The target was a DUF3783 domain-containing protein from Anaerocolumna, possibly a single domain of it.

Target sequence: MKETIVLFNIPVREKRLKIGKALLPLGIAVKAADKKDYLQSIDYLAGYKDMSGIKDIYDGSELEGEMIVMAGLSGAKMETVLTALKKAGVQKTCLKAVLTDTNRFWTAPELYEELIKEYNKMNEQP

Starting nanobody (both chains numbered sequentially): DVQLQESGGGLVQAGGSLRLSCAASGSSVDDGVIGWWRQAPGKEREFVARIAPPPGPLLADSVKGRFTISIDSAENTLALQMNRLKPEDTAVYYCFAGKEDEYWGQGTQVTVSS

Folding the sequences together gives this model.
């Protein structure tokens, strides 16, 4: 699978460009998902599917925060990417996920909601 | 090993209704993404409807208001209620499950005559 980073709800163009420049030397594809495409599965947005996607336009709300999905990266390369993202200004409040066999068919709103549930569980522990 | 079996297709006049059913084995219909795609002759397979976690079911614009998708957890089945059918709804309808992989049923033919 092609090494790919998919960006969700990172509206500041300069930040998206900074991320792209930071990842360019690593040979990693960077894709910025558009809210209108949030009916598509995550793996479709990562460029992993050949078939036509869903033709309808997502007209719901944008995600509540930033999200980045990392696809096709080795463990070592993932650590390098996380460091590069931090240097490019991606904060800890940006939710990050690895594309898995479990979540690849989900939409971005579905994945975001799951990540938020995990985040909230961790912060509710004394 | 997930297996999907569709039923309920057939010939119906325009304006009529059909209810498709998809029986799942090897996985729960409550787990993962499950839905319907269709393929008319000479065309690519197209999305019809799916059940997903919030914000709830998703339907293609072309079928909104006419089709309803639902799960029967007790029977482990997925249903597609198709009302006010049009000739352009004529297609083979496939049950789809997105779990650890893509799973597809064999398809059921729906033919809508004018």
């Amino acid at each position: 699978m092609k090494e790919t980073i998919v960006l969700f709800n990172i509206p500041v163009r300069e930040k998206r460009l900074k991320i792209g420049k930071a990842l360019l030397p690593l040979g990693i594809a960077v894709k910025a998902a558009d809210k209108k495409d949030y009916l598509q599965s995550i793996d479709y947005l990562a460029g992993y599917k050949d078939m036509s996607g869903i033709k309808d336009i997502y007209d719901g709300s944008e995600l509540e925060g930033e999200m980045i999905v990392m696809a096709g990266l080795s463990g070592a390369k993932m650590e390098t990417v996380l460091t590069a993202l931090k240097k490019a200004g991606v904060q800890k409040t940006c939710l990050k996920a690895v594309l898995t066999d479990t979540n690849r068919f989900w939409t971005a709103p579905e994945l975001y909601e799951e990540l938020i549930k995990e985040y909230n569980k961790m912060n509710e522990q004394p | 090993d997930v297996q999907l079996q569709e039923s309920g297709g057939g010939l119906v006049q325009a304006g009529g209704s059909l209810r498709l059913s998809c029986a799942a084995s090897g996985s729960s219909v409550d787990d993962g993404v499950i839905g319907w795609w269709r393929q008319a002759p000479g065309k690519e397979r197209e999305f019809v409807a799916r059940i997903a976690p919030p914000p709830g079911p998703l339907l293609a614009d072309s079928v909104k208001g006419r089709f309803t998708i639902s799960i029967d957890s007790a029977e482990n089945t997925l249903a597609l209620q198709m009302n006010r059918l049009k000739p352009e709804d004529t297609a083979v309808y496939y049950c789809f499950a997105g779990k650890e992989d893509e799973y597809w049923g064999q398809g059921t033919q729906v033919t809508v005559s004018s």

All structures and outcomes here reflect how a computational model saw the interface, and none was measured at the bench.

Trial 1 combined F96Y and E100K in the binder's CDR3, and predicted affinity rose. F96 had packed on target F105, whereas Y96 only brushed F105 and K49. K100 kept the contact with target D101 and added a backbone hydrogen bond to target R104. Replacing a negative charge beside an aspartate with a positive one plausibly helped, though neither swap was tested alone. This variant became the reference.

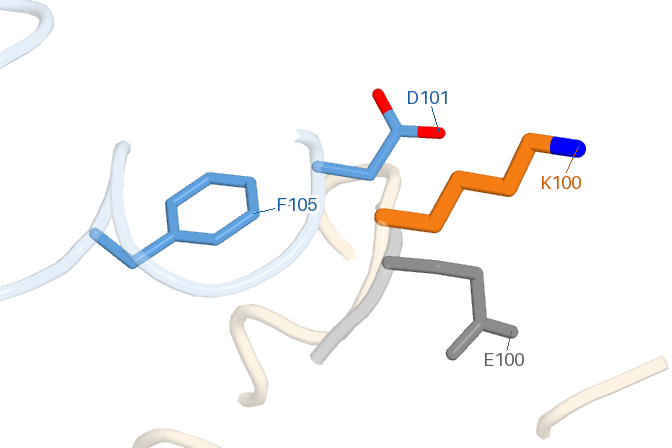
E100K beside target D101 and F105, with the old side chain in gray, the new one in orange and target residues in blue. Only one of the repeated predictions is pictured each time, with dashes for its possible hydrogen bonds; the description keeps to bonds found in a majority of the models.

Trial 2 made R50Q and P55Q in CDR2 and K100T in CDR3, and the variant underperformed the reference badly in silico. It could not be placed on the target with confidence. In the reference, R50 formed a salt bridge with target E110, P55 grazed target P109, and K100 lay against target D101. Losing both positive charges that faced acidic residues was a likely cause.

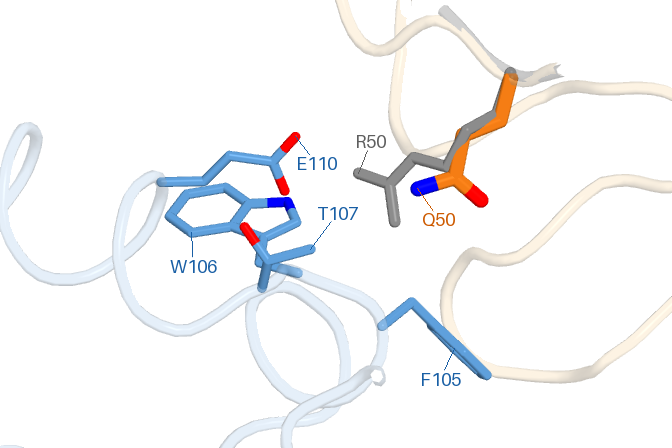
R50Q, laid onto the earlier design's pose, with target F105, W106, T107 and E110.

In trial 3, the CDR3 swaps K100S and E102S sent predicted affinity sharply down, and no reliable pose emerged. Binder K100 had contacted target D101 and R104, while binder E102 had formed a salt bridge with target K49 and packed on F105. Short, neutral serines probably could replace neither the reach nor the charges.

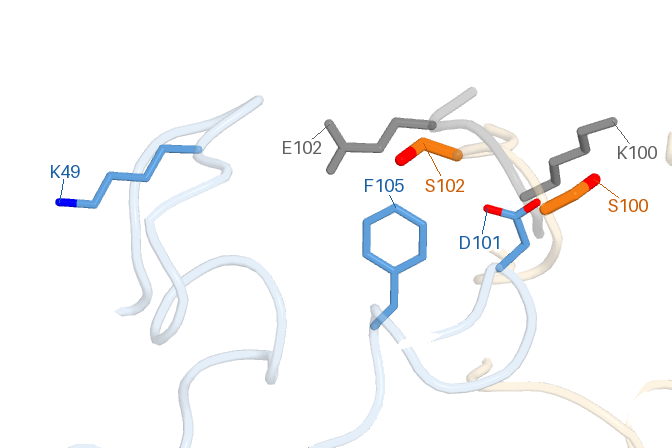
K100S and E102S with target K49, D101 and F105.

Trial 4 tested A52T alone in CDR2, and predicted affinity fell. A52 had made only glancing contact with target E110, and the larger, branched threonine found no stable partner. So small a change in contacts did not explain the drop.

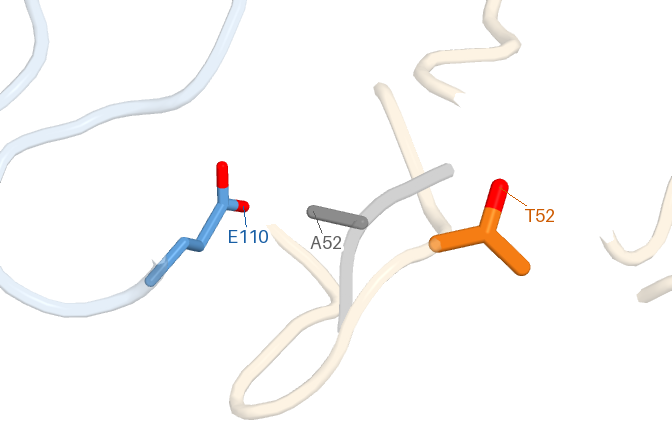
A52T beside target E110.

Trial 5 paired R50N in CDR2 with Y96S in CDR3 and underperformed by a wide margin in silico. Its binding mode was uncertain. Asparagine lacked the charge for R50's salt bridge with target E110, and serine lacked the ring that had brushed target K49 and F105. The salt bridge looked like the greater loss, but the pairing left that unproven.

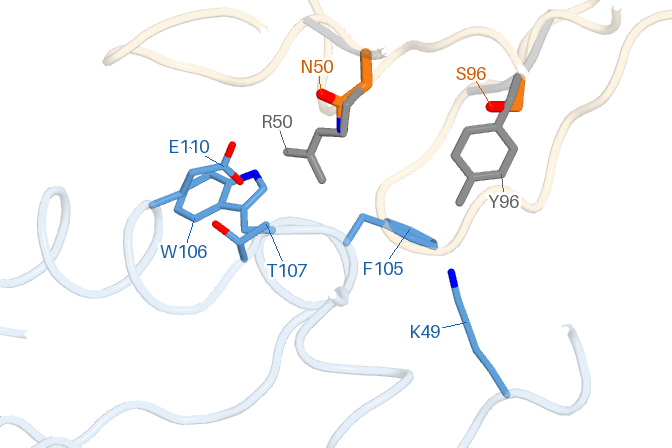
R50N and Y96S, laid onto the earlier design's pose, with target K49, F105, W106, T107 and E110.

With L58F in CDR2 and K100H in CDR3, trial 6 lowered predicted affinity and yielded no dependable pose. L58 had rested on target L39, where a rigid ring may have fitted less well. Histidine, shorter than lysine and mostly uncharged, may also have been a poorer partner for target D101.

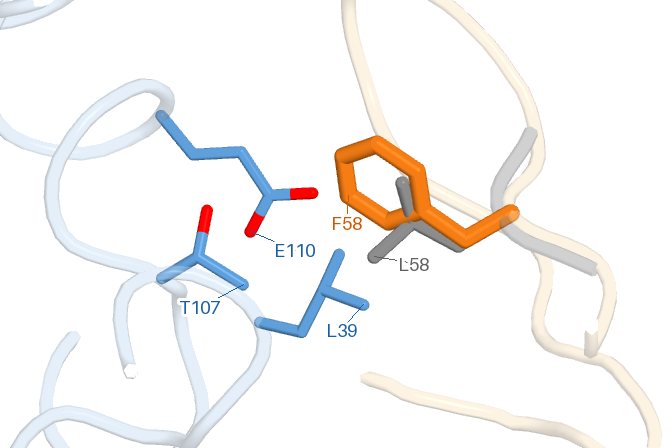
L58F with target L39, T107 and E110.

Trial 7 brought V33A and I34V in CDR1 together with A52T in CDR2, and it outperformed the reference in silico. A33 still packed on target F105, and position 34 had no lasting target contact before or after. CDR2 now engaged target W106: T52 and P55 packed on it, and P54 made a backbone hydrogen bond to it. Meanwhile, binder L58 lost its packing on target L39, K100 on target D101, and E102 on target F105.

Since A52T alone had lowered predicted affinity, its effect evidently depended on one or both CDR1 swaps. A smaller residue at 33 may have let CDR2 settle against W106. All three swaps were carried into the new reference.

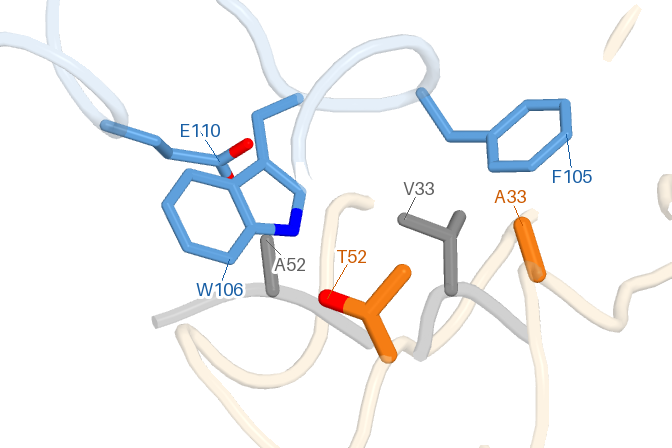
V33A and A52T with target F105, W106 and E110.

Trial 8 introduced A33V in CDR1 with Y96F and K99L in CDR3, and predicted affinity dropped steeply. V33 packed on target F105 as alanine had. F96 packed there too, where Y96 had skimmed target K49 and M51, and the light contacts of position 99 moved from target R104 and F105 to D101 and F105. Binder K100 and E102 regained their earlier packing, but T52, P54 and P55 lost their hold on target W106. This suggested that engaging W106 was worth more than extra packing by CDR3.

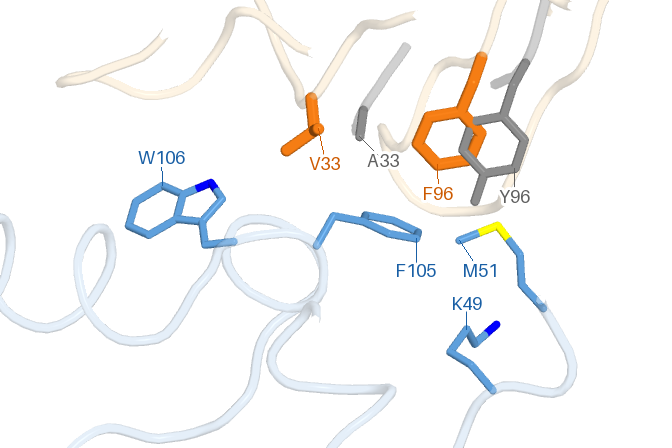
Y96F and A33V with target K49, M51, F105 and W106.

Trial 9, with T52I in CDR2 and G98F in CDR3, underperformed in silico. I52 packed on target F105 instead of W106, and F98 also packed on F105, which the glycine had only grazed. Binder P54 lost its backbone hydrogen bond to W106. The added bulk around F105 may have displaced CDR2.

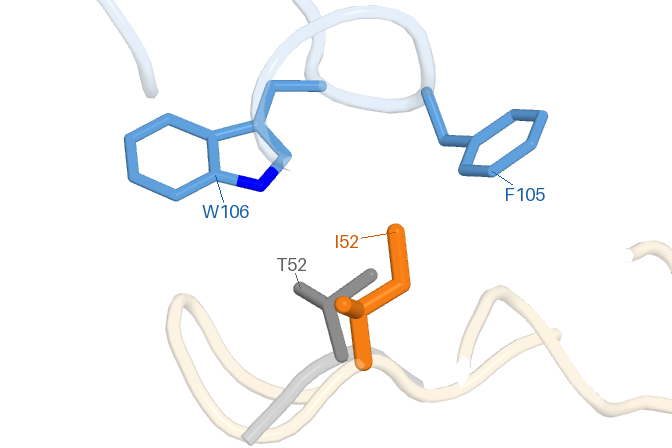
T52I with target F105 and W106.

In trial 10, the single CDR3 swap E102D raised predicted affinity. Glutamate and aspartate both formed a salt bridge with target K49, so the contacts offered no clear explanation. The shorter side chain may have held the same charge pair with less flexibility to give up. D102 was kept in the new reference.

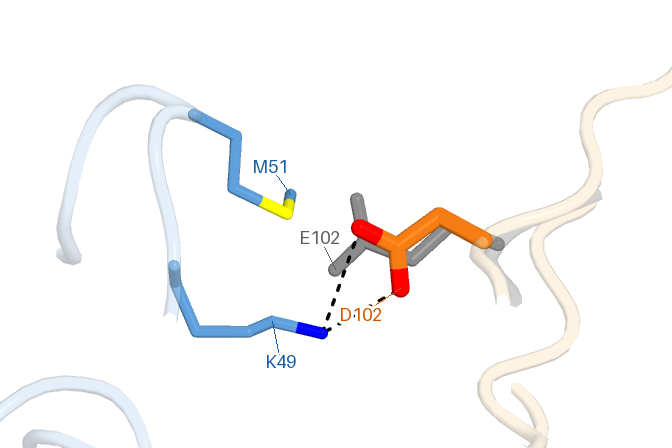
E102D with target K49 and M51.

Trial 11 combined D30S and A33M in CDR1 with K99T in CDR3, and predicted affinity fell a long way. Position 30 had no consistent target contact in either form. M33 still packed on target F105, and T99 lightly touched target R104 as well as the F105 that lysine had brushed. Binder T52 lost its packing on target W106, perhaps because methionine needed more room than alanine.

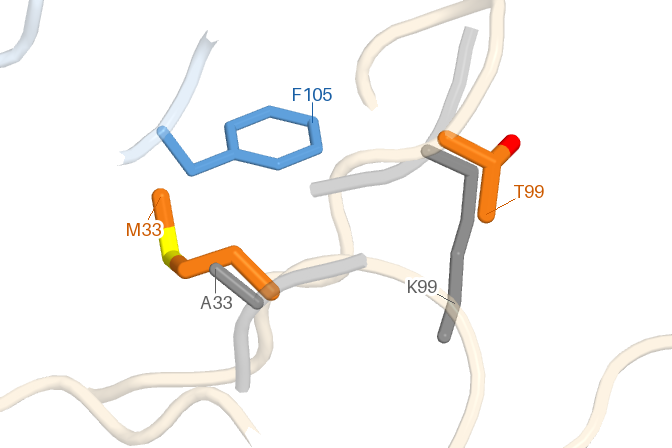
A33M and K99T beside target F105.

Trial 12 paired A33M with K99L and heavily underperformed the reference in silico. M33 packed on target F105, and L99 grazed target R104 and F105. The W106 contacts survived, so their loss could not explain this result. Every variant that enlarged A33 had also replaced K99, leaving it open whether bulk at 33 or loss of the lysine was responsible.

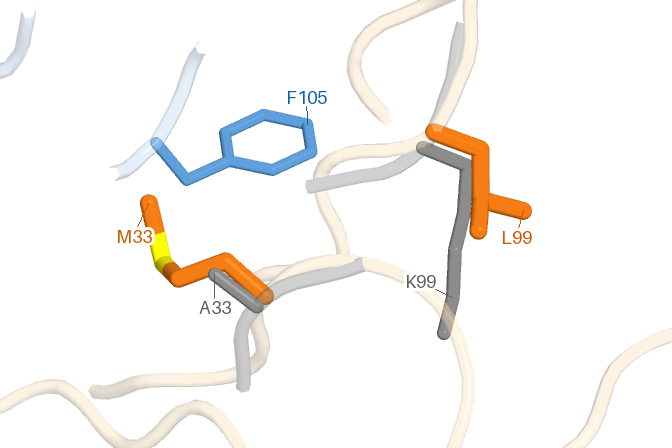
A33M and K99L beside target F105.

Trial 13 put P54W and P55Y into CDR2, and predicted affinity fell sharply. W54 packed on target T102 and W106 but lacked P54's backbone hydrogen bond to W106. Y55 kept the proline's packing on target W106 and E110, adding hydrogen bonds to target E114 and the E110 backbone. Binder W37 gained contact with target S52, while binder T52 came off W106. The new contacts did not compensate, possibly because the prolines had held the loop in a suitable shape.

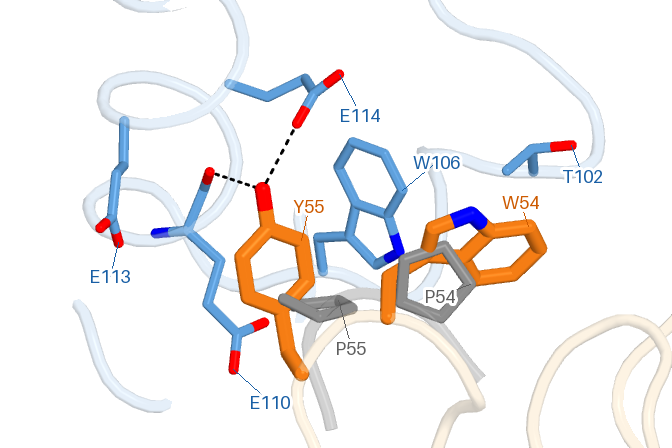
P55Y and P54W with target T102, W106, E110, E113 and E114.

P54E alone, in trial 14, lowered predicted affinity. The backbone hydrogen bond to target W106 remained, but the new carboxylate sat close to target E114, and binder T52 again lost its packing on W106. Charge repulsion and a looser loop were both plausible causes.

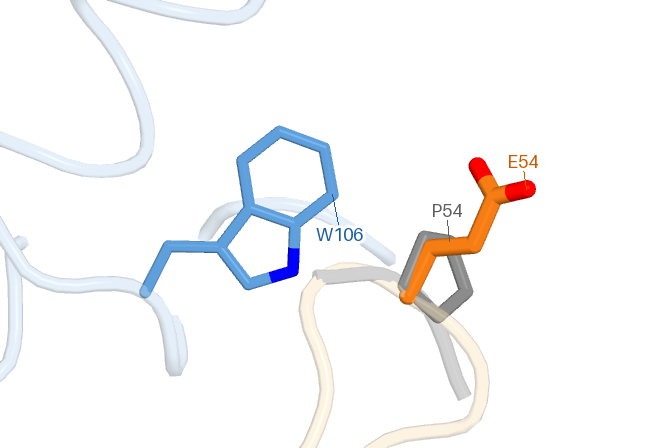
P54E beside target W106.

Trial 15 made G32S in CDR1 and R50T in CDR2, and the variant underperformed severely in silico, with no trustworthy pose. G32 had only brushed target F105, whereas R50 had supplied the salt bridge to target E110. Threonine could not form that bridge, although a cost from replacing the glycine could not be excluded.

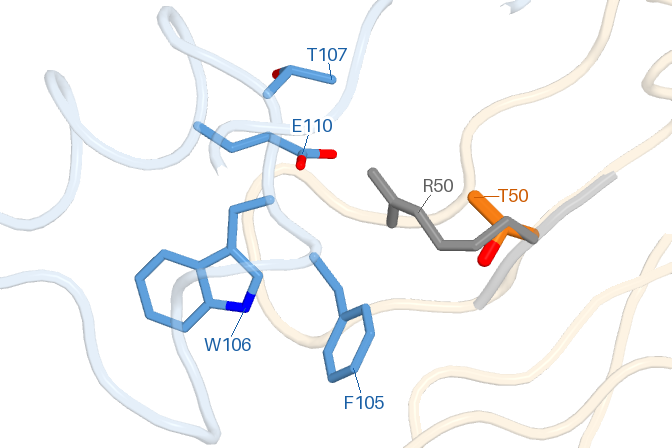
R50T, laid onto the earlier design's pose, with target F105, W106, T107 and E110.

Trial 16 combined R50K and T52I in CDR2, and predicted affinity was much lower. The docking was too uncertain to tell whether anything replaced R50's bridge to target E110 or T52's packing on target W106. Lysine kept the positive charge, so arginine's reach and forked hydrogen-bonding group may have mattered, but the swap at 52 could also have contributed.

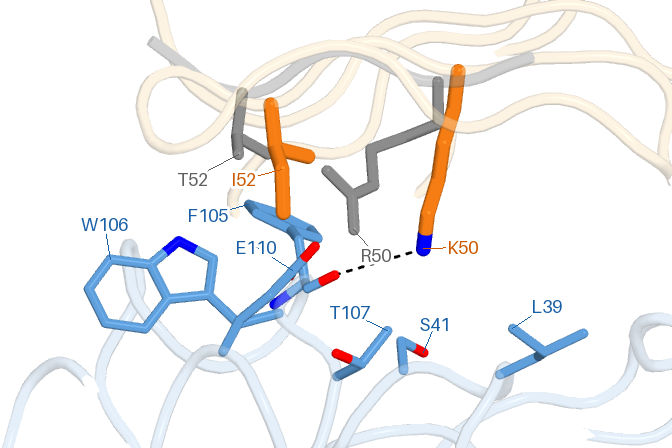
R50K and T52I with target L39, S41, F105, W106, T107 and E110.

The best design overall came from trial 10 and carried V33A, I34V, A52T, F96Y, E100K and E102D. It far outperformed the starting nanobody in silico, and its interface was predicted with moderate confidence.

Final sequence: DVQLQESGGGLVQAGGSLRLSCAASGSSVDDGAVGWWRQAPGKEREFVARITPPPGPLLADSVKGRFTISIDSAENTLALQMNRLKPEDTAVYYCYAGKKDDYWGQGTQVTVSS

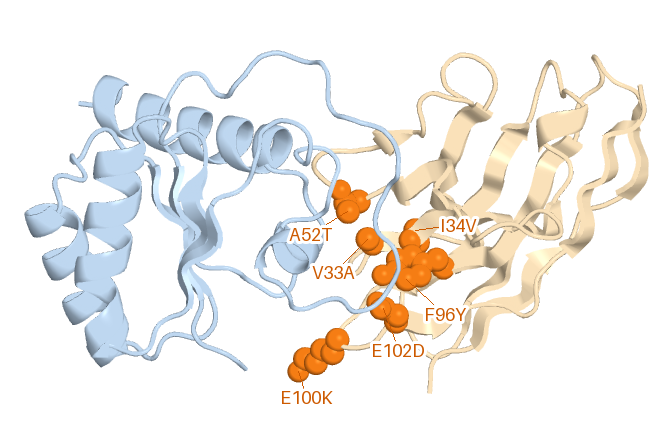
The whole final complex, with the target in pale blue, the binder in pale orange and side chains that differ from the start as orange spheres.

Against this target, the predictions favored two salt bridges: binder R50 to target E110, and an acid at binder 102, preferably aspartate, to target K49. They also favored a close fit to the target's aromatic pair, with a small A33 on F105, and T52 and the prolines at 54 and 55 engaging W106. Threonine at 52 was favored only alongside the CDR1 swaps. Binder Y96 hydrogen-bonded to target K49 and packed on M51 in the final model. The aromatic framework residues W37 and W104 also covered target M51, F47 covered target I54, and D61 made a backbone hydrogen bond to target D56 despite their like charges, though these framework positions were never varied.

The predictions disfavored an acid at binder 54 near target E114, large aromatics in place of the two prolines, and added bulk around target F105. Variants that replaced R50, K99 or K100 also had lower predicted affinity, always in combination with other swaps. Extra contacts did not pay off when they came at the expense of the fit to target W106.